# Substitutions in a minibinder against a SUKH-4 immunity protein

The target is the SUKH-4 immunity protein of a toxin-antitoxin system from Streptosporangiaceae.

Target sequence: MTPEDLSSFPGHETLEDIYCVSFVRALSPEEVLRRFGVEEDTMEEVAFDELFERSTETMRDDAAGFIGAAKVGDWTLVVEPGGWQLAVDSGIYTPVSRGTELVSVCRHDYASDTFAYIVDGTPAVWFDPALPNARSGSDPDRLVDKMREVGLDPDHDSDGAEIDHPLERSFALASGITGLAFSSDILDLPFLGAETLED

Starting minibinder: MSAALELLYRATRFRIQFLVARDILLYDIDDLEERRRNAKEYAAEPSSVLPPELPEAERVRLYSEEQEIVVERALERRRARRR

Predicted complex (target, then binder):
């Protein structure tokens, strides 16, 4: 995969420097939000372009956050502007992934990004895309062939050259796991949005 | 260190990184400089929401360390944008 073949998630510029984008297999957007602990009567339809501003307003008002979910093929896309929960918080990713699987790409432009593949409540593969050789999880070699295909070298020499475009390669890996192409049509989906509770 | 404890430390550090990142969205460059210089003082209250499986002193230490790192990176990027 050459640098010219790489692209970010289509909403990357709107989400800015810190976000978590996840894909949960089989579950509906409503069920995913319920597993987050959201009451169904607080869910509302929102446009993708509203998510970042809603999340920022929620943080200023001392609420925990604002997330959006939309059905994409056999997966539910979850967008957490300024968030991390499906990649990092076992109190959330455990119930959300129960009986299924999820993959998360978590960007933190001021710290470390995270790639997470979580199966039935347990992280199977978990790593910083800048250090793809240093994997954690119950099955840390499960994705090594796909990682090579997208240029996240599972045998990366941490003293060598840095991984170029680690975020874009993380989205390519998520695309390989889900079979989704992440076209700009995703931005036109009806998102189901809700405030999340404090961390 | 056990695998479970190692995961708890990693998850705690990432949680701190994201809590501090939300502060970066709200504060200007002068406030961020103050927080970097006084990271221990700004770690005491917010560390109370971290997992209680870690002792209080460890939660404060981890928060102070991650806050300083994350804020310093944010300041570096804001200074670069001024050009």
């Amino acid at each position: 995969m050459t640098p010219e073949d790489l692209s970010s998630f289509p909403g990357h510029e709107t989400l800015e420097d810190i976000y978590c984008v996840s894909f949960v297999r089989a579950l509906s957007p409503e069920e995913v939000l319920r597993r987050f602990g959201v009451e169904e009567d607080t869910m509302e339809e929102v446009a993708f372009d509203e998510l970042f501003e809603r999340s920022t307003e929620t943080m200023r008002d001392d609420a925990a956050g604002f997330i959006g979910a939309a059905k994409v093929g056999d997966w539910t896309l979850v967008v957490e502007p300024g968030g991390w929960q499906l990649a990092v918080d076992s109190g959330i990713y455990t119930p959300v992934s129960r009986g299924t699987e999820l993959v998360s790409v978590c960007r933190h432009d001021y710290a470390s990004d995270t790639f997470a593949y979580i199966v039935d409540g347990t992280p199977a593969v978990w790593f910083d895309p800048a250090l793809p050789n240093a994997r954690s999880g119950s099955d840390p070699d499960r994705l090594v062939d796909k990682m090579r295909e997208v240029g996240l070298d599972p045998d990366h020499d941490s003293d060598g050259a840095e991984i170029d475009h680690p975020l874009e390669r993380s989205f390519a890996l998520a695309s390989g796991i889900t079979g989704l192409a992440f076209s700009s049509d995703i931005l036109d989906l009806p998102f189901l949005g809700a405030e999340t509770l404090e961390d | 260190m056990s695998a479970a404890l190692e995961l708890l430390y990693r998850a705690t550090r990432f949680r701190i990184q994201f809590l501090v990142a939300r502060d970066i969205l709200l504060y200007d460059i002068d406030d961020l400089e103050e927080r970097r210089r006084n990271a221990k003082e700004y770690a005491a209250e917010p560390s109370s929401v971290l997992p209680p499986e870690l002792p209080e002193a460890e939660r404060v230490r981890l928060y102070s360390e991650e806050q300083e790192i994350v804020v310093e990176r944010a300041l570096e990027r804001r200074r670069a944008r001024r050009r």

None of these binders was made or assayed, so every structure and binding effect is a prediction.

## Step 1: Arg10Leu/Phe18Leu/Arg22Ala

The starting design was the first parent sequence. In its first helix, Arg10 contacted the target's Trp126 and Ser136, Phe18 lay against target Ile18, Trp84, Cys106 and His108, and Arg22 reached Met59, Trp84 and Ala64.

Predicted affinity fell, and the variant could not be placed reliably. Losing an aromatic ring and two hydrogen-bonding side chains together may have left too little to hold the helix.

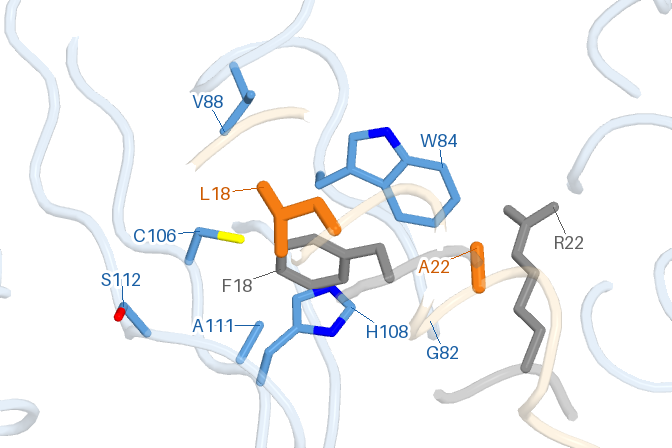
Phe18Leu and Arg22Ala near target Trp84, Cys106 and His108, with old side chains gray, new ones orange and target residues blue. Throughout, dashed lines are the polar contacts of just the one model drawn; the text counts only contacts that most of the models share.

## Step 2: Leu19Gly/Ile24Phe/Arg81His

Leu19 rested on the target's Trp84 and Ile24 on its Tyr110, while Arg81, in helix 4, formed a salt bridge with target Asp17.

The trio was predicted to impair binding, leaving the binder's position uncertain. Glycine can destabilize a helix and histidine is mostly uncharged, so either might have contributed.

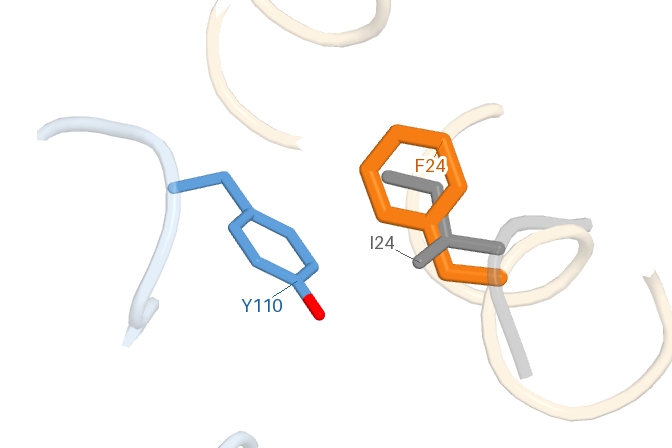
Ile24Phe beside target Tyr110.

## Step 3: Phe18Thr/Ala21Ile/Leu25Phe

Phe18 and Ala21 both touched the target's Ile18 and His108, and Leu25 met its Met59.

Predicted affinity dropped, with no trustworthy binding geometry. Threonine offers far less surface than phenylalanine, and the two larger replacements may have crowded the interface.

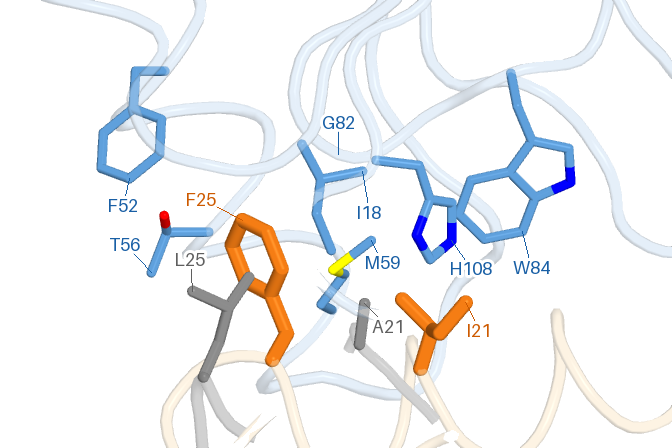
Leu25Phe and Ala21Ile near target Ile18, Met59 and His108.

## Step 4: Arg15Glu/Gln17Met/Ala74Ile

Arg15 paired with the target's Asp89. Gln17 touched target Ala111 and made a backbone hydrogen bond to His108, while Ala74 lay against target Tyr110.

These substitutions were predicted to impair binding, and no dependable complex emerged. Replacing Asp89's positive partner with another acid was a plausible cause, though it was not tested alone.

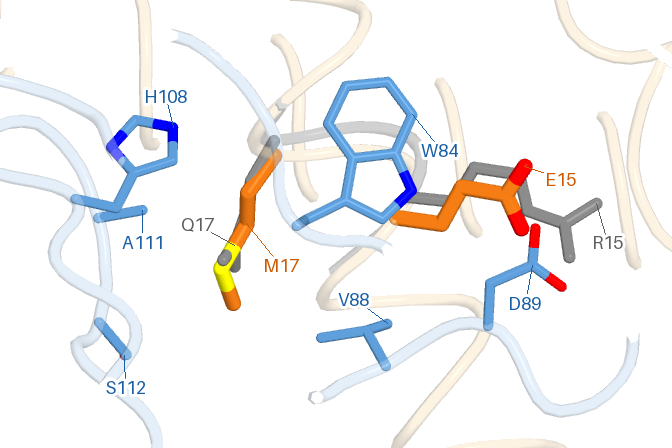
Gln17Met and Arg15Glu near target Asp89, His108 and Ala111.

## Step 5: Arg22Met

Arg22 lay along the target's Met59 and Trp84 and hydrogen-bonded to the backbone of its Ala64.

With methionine there, predicted affinity fell and the binder's placement became unclear. Methionine is long and flexible but cannot donate a side-chain hydrogen bond, which suggested that arginine's polar tip mattered.

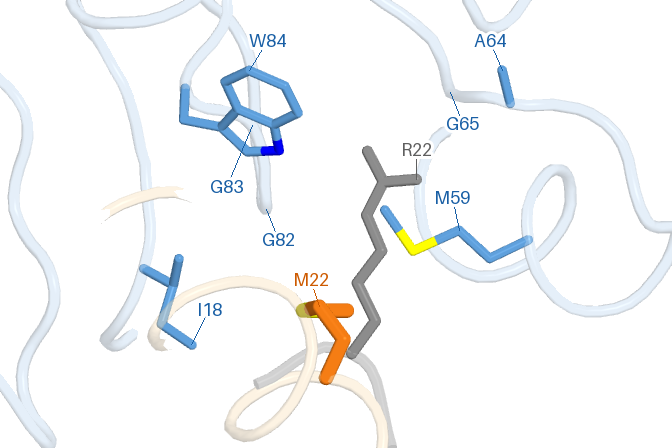
Arg22Met near target Met59, Ala64 and Trp84.

## Step 6: Arg10Ala

Arg10 leaned on the target's Trp126 and hydrogen-bonded to its Ser136.

Predicted affinity was essentially unchanged, and the parent sequence was kept. Alanine made no lasting contact with the target, so the arginine's interactions apparently added little in this design.

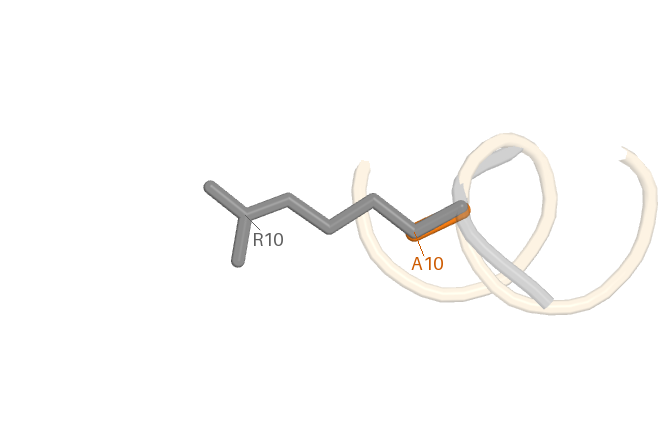
Arg10Ala, with the old binder overlaid on the new pose.

## Step 7: Ala11Ile/Phe14Lys/Phe18Tyr

Ala11 only grazed the target's Val88, Phe14 covered target Val88 and Trp126, and Phe18 occupied the site lined by Trp84, Cys106 and His108.

Predicted affinity rose, and this variant became the parent sequence. Ile11 reached both Val88 and Trp126, while Lys14 retained those neighbors and added a hydrogen bond to target Ser112. Tyr18 stayed in the aromatic site and hydrogen-bonded to target Thr114 and the Ser112 backbone. The gain probably came from fuller hydrophobic packing and new polar bonds, but the three contributions could not be separated.

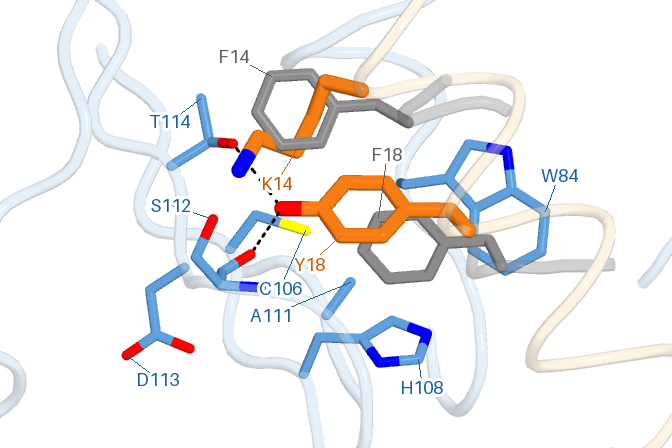
Phe18Tyr and Phe14Lys near target Trp84, His108, Ser112 and Thr114.

## Step 8: Leu7Glu

Leu7, early in helix 1, nestled against the target's Pro123, Trp126 and Ser136.

Glutamate was predicted to impair binding. It hydrogen-bonded to Ser136 but gave up the leucine's packing, and the binder's Ile11 lost hold of target Val88 and Trp126. One polar bond seemed poor compensation for that hydrophobic contact.

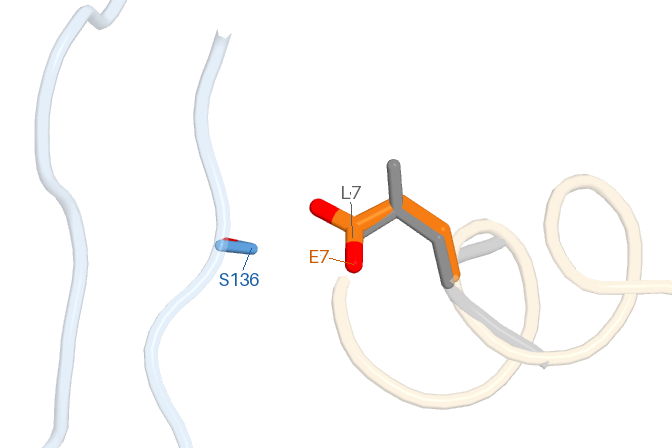
Leu7Glu beside target Ser136, with the old binder overlaid on the new pose.

## Step 9: Leu19Tyr/Arg22Pro/Val49Thr

Leu19 and Arg22 both touched the target's Trp84, with Arg22 also bonded to its Ala64 backbone. Val49, in helix 3, brushed target Asp199.

Predicted affinity fell sharply, and the complex could not be modelled with confidence. Proline was the likeliest cause, since it both removes arginine's hydrogen bond and disrupts helices.

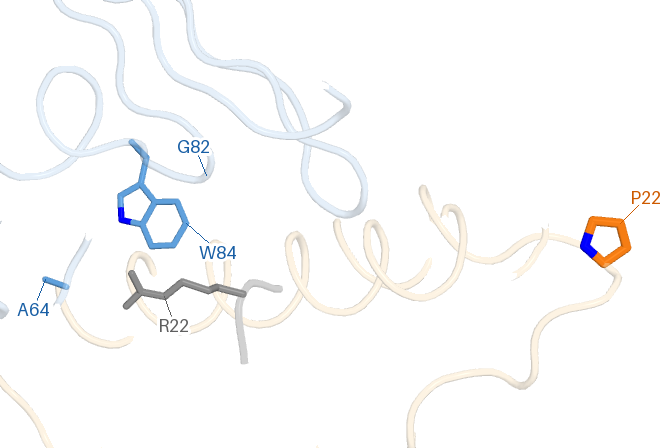
Arg22Pro near target Ala64, Gly82 and Trp84, with the variant overlaid on the earlier pose.

## Step 10: Val49Arg/Leu54Ile/Val71Leu

Val49 lay just within reach of the target's Asp199. Neither Leu54, in a loop, nor Val71, in helix 4, contacted the target consistently.

The combination was predicted to improve binding greatly and became the parent sequence. Arg49 lay against Asp199 and hydrogen-bonded to its backbone, while Ile54 and Leu71 stayed off the interface. The binder's Ile11 also gained target Tyr93 and Pro123. A long, positive side chain plausibly suited the target's acidic tail, although the other two substitutions may have helped indirectly.

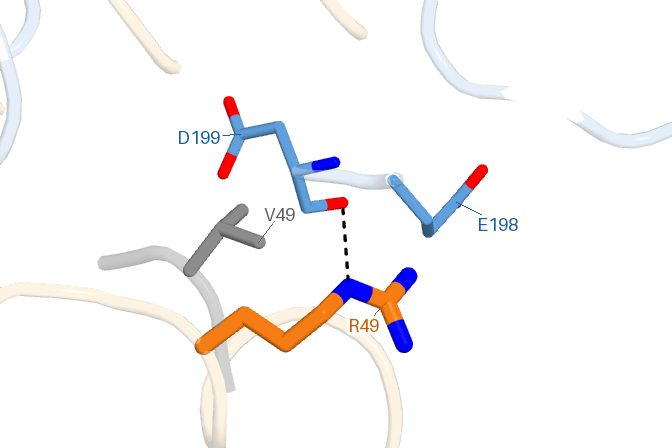
Val49Arg beside target Glu198 and Asp199.

## Step 11: Leu19Ala

Leu19 sat against the target's Trp84.

Predicted affinity rose with alanine, which was carried into the parent sequence. Ala19 only skimmed Trp84, and elsewhere the binder lost Lys14's contact with target Val88 and a salt bridge from Arg15 to target Asp199. These contacts did not explain the gain, though a small, helix-favoring residue may have let the helix settle more comfortably.

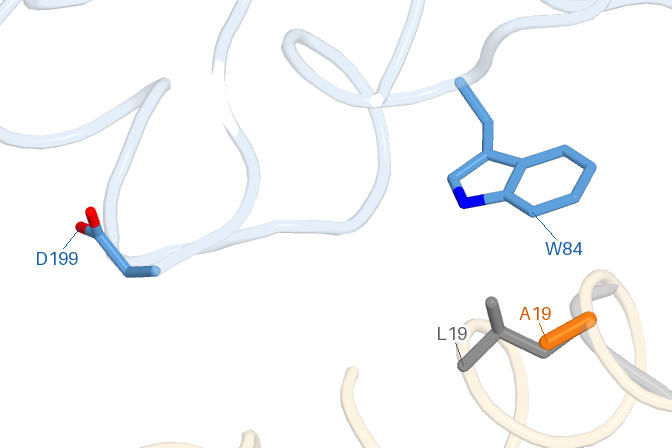
Leu19Ala near target Trp84 and Asp199.

## Step 12: Leu7Val/Leu8Asp/Ala19Arg

Leu7 now contacted the target's Pro123, Ser136 and Gly137. Leu8 brushed target Ser90 and Tyr93, and Ala19 brushed Trp84.

Predicted affinity dropped steeply, and the binder shifted. Arg19 formed a salt bridge with target Glu198, but Val7 and Asp8 made no stable contacts, and Ile11 lost target Tyr93, Pro123 and Trp126. Loosening this hydrophobic end of the helix probably outweighed the new charge pair.

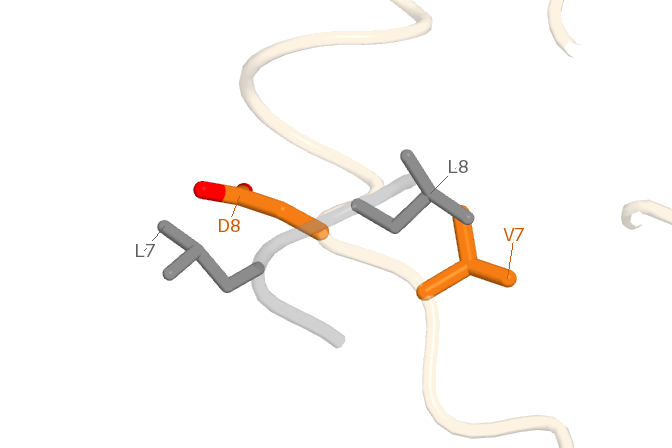
Leu7Val and Leu8Asp, with the old binder overlaid on the new pose.

## Step 13: Ile11Val/Ala19Tyr/Pro51Leu

Ile11 fitted among the target's Val88, Tyr93, Pro123 and Trp126. Ala19 lightly touched target Trp84, as the loop residue Pro51 did Ser90.

This set was predicted to impair binding severely. The binder moved, Val11 kept only Val88 and Trp126, Tyr19 met Trp84, and Leu51 had no regular partner. Valine may have underfilled its site, or tyrosine may have nudged the helix aside.

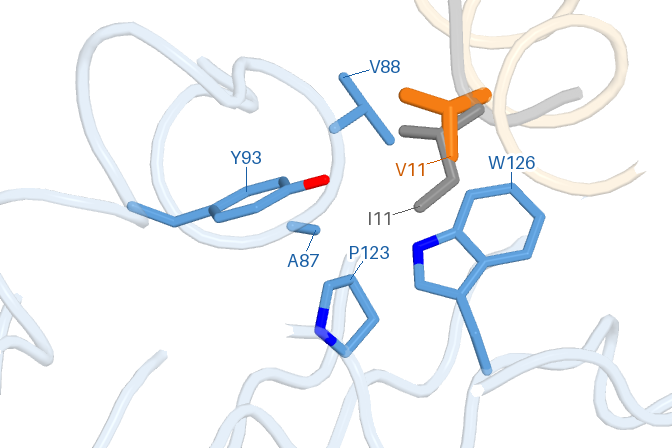
Ile11Val among target Val88, Tyr93, Pro123 and Trp126.

## Step 14: Tyr18Glu

Tyr18 was surrounded by the target's Trp84, Val88, Cys106, His108, Ala111 and Ser112, and made hydrogen bonds to His108, Ser112 and Thr114.

This one substitution caused a large fall in predicted affinity. Glu18 touched only Trp84 and His108 and kept none of those bonds, while the binder's Lys14 lost its bonds to target Asp113 and Thr114. The site appeared to need a large ring, and burying a charge there was probably costly.

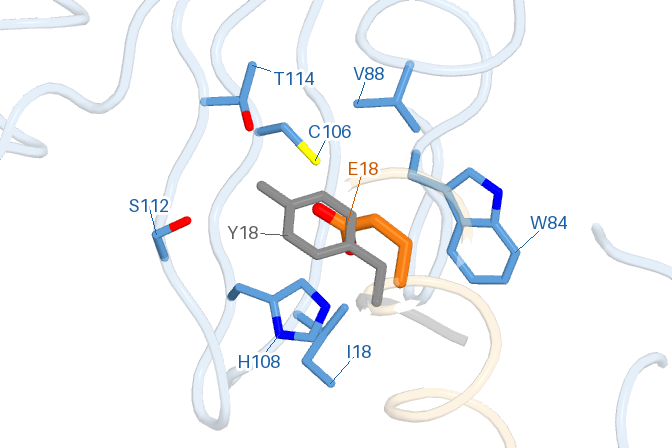
Tyr18Glu among target Trp84, Cys106, His108, Ser112 and Thr114.

## Step 15: Leu7Arg/Tyr18Arg/Arg22Glu

Leu7 lay on the target's Pro123, and Tyr18 filled its site by Trp84 and His108. Arg22 now touched target Ile18 and Trp84 and hydrogen-bonded to the Gly82 backbone.

Predicted affinity plunged, leaving no credible binding geometry. Two charges had entered largely nonpolar sites, and glutamate could not replace arginine as a hydrogen-bond donor. Any of these might have been responsible.

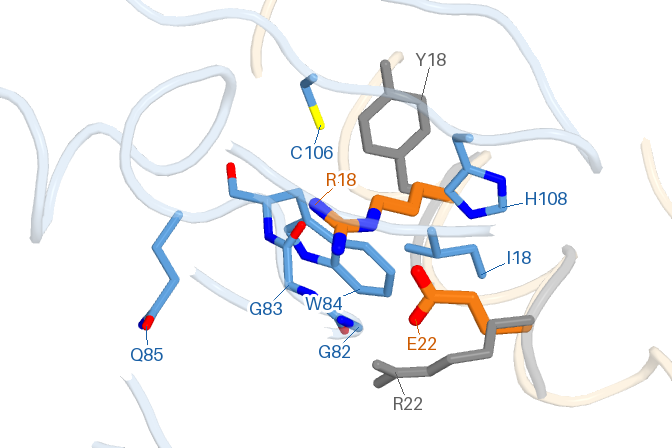
Tyr18Arg and Arg22Glu near target Gly82, Trp84 and His108, with the variant overlaid on the earlier pose.

## Step 16: Leu7Val/Ile11His/Lys14Met

Leu7 and Ile11 shared the target's Pro123, with Ile11 also reaching Val88, Tyr93 and Trp126. Lys14 lay on target Trp126 and hydrogen-bonded to Ser112, Thr114 and the Asp113 backbone.

The substitutions were predicted to impair binding markedly. In a shifted pose, Val7 lost contact, His11 and Met14 touched only Trp126, and the binder's Arg15 parted from target Asp89. Poorer hydrophobic fit and the missing lysine amine probably both contributed.

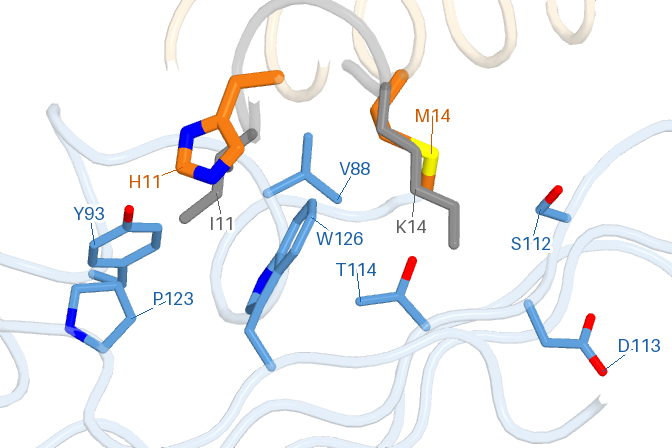
Lys14Met and Ile11His near target Val88, Ser112, Thr114 and Trp126.

## Step 17: Leu8Ile/Arg15Glu/Arg49His

Leu8 grazed the target's Ser90 and Tyr93. Arg15 and Arg49 formed salt bridges with target Asp89 and Glu198, respectively.

Predicted affinity fell a long way. Glu15 still touched target Val88 and Asp89, putting two negative charges close together, while Ile8 and His49 had no persistent contacts. Losing both salt bridges and adding repulsion was the likely explanation.

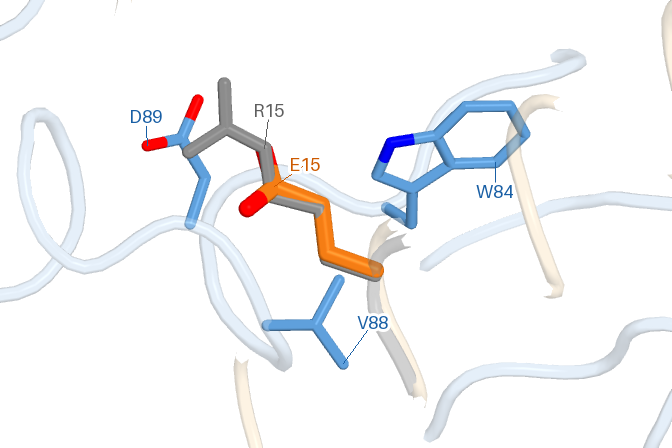
Arg15Glu near target Trp84, Val88 and Asp89.

## Step 18: Leu7Thr/Arg10Tyr/Arg22Leu

Leu7 contacted the target's Pro123, Ser136 and Gly137, and Arg10 its Trp126 and Ser136. Arg22 lay on target Ile18 and Trp84, bonded to Gly82.

A large loss of binding was predicted, along with a shifted pose. Thr7 only brushed Trp126, Tyr10 rested on it, and Leu22 met target Met59 without a hydrogen bond. Since alanine had been tolerated at position 10 earlier, positions 7 and 22 were the stronger suspects.

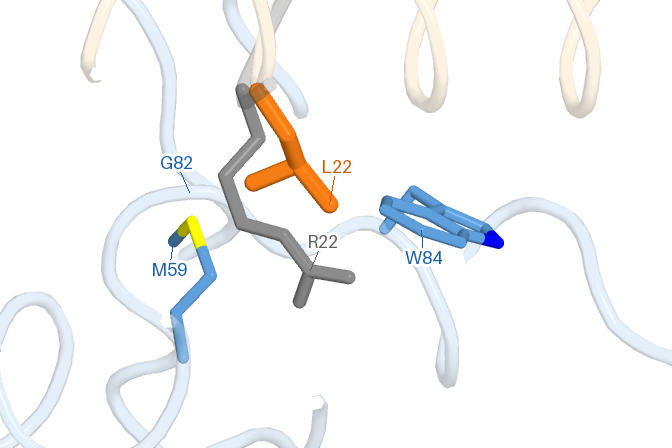
Arg22Leu near target Met59, Gly82 and Trp84, with the old binder overlaid on the new pose.

## The resulting design

The best design came from step 11 and carried Ala11Ile/Phe14Lys/Phe18Tyr/Leu19Ala/Val49Arg/Leu54Ile/Val71Leu. Its interface was modelled with confidence, and its predicted affinity was far above that of the starting design.

Final minibinder: MSAALELLYRITRKRIQYAVARDILLYDIDDLEERRRNAKEYAAEPSSRLPPEIPEAERVRLYSEEQEIVLERALERRRARRR

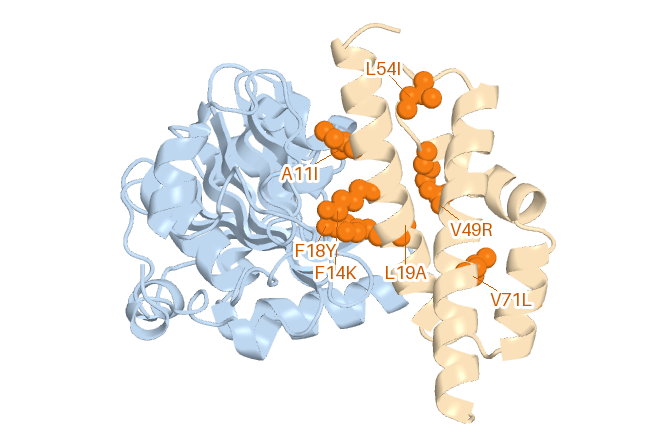
The final complex, with the target pale blue, the binder pale orange and side chains that differ from the start as orange spheres.

## What this target wants from a binder

The predictions favored an interface carried mainly by helix 1. At one end, the binder's Leu7 and Ile11 supplied sizeable aliphatic side chains to the target patch around Val88, Tyr93, Pro123 and Trp126. In the middle, Tyr18 placed a ring against target Trp84 and His108, and joined Lys14 in hydrogen bonding to the target's Ser112 to Thr114 stretch.

Arginine was favored at binder position 22, where it combined packing on target Trp84 with a hydrogen bond to the target backbone, and at 15 and 49, opposite target Asp89 and Glu198. Alanine was preferred to leucine at 19, and Arg10 appeared dispensable in the starting design.

Single substitutions argued against an acid at binder position 7 or 18 and methionine at 22. Less directly, the combined substitutions suggested avoiding shorter or polar side chains at 7 and 11, non-aromatic ones at 18, a negative charge at 15, and glycine or proline within the binding helix.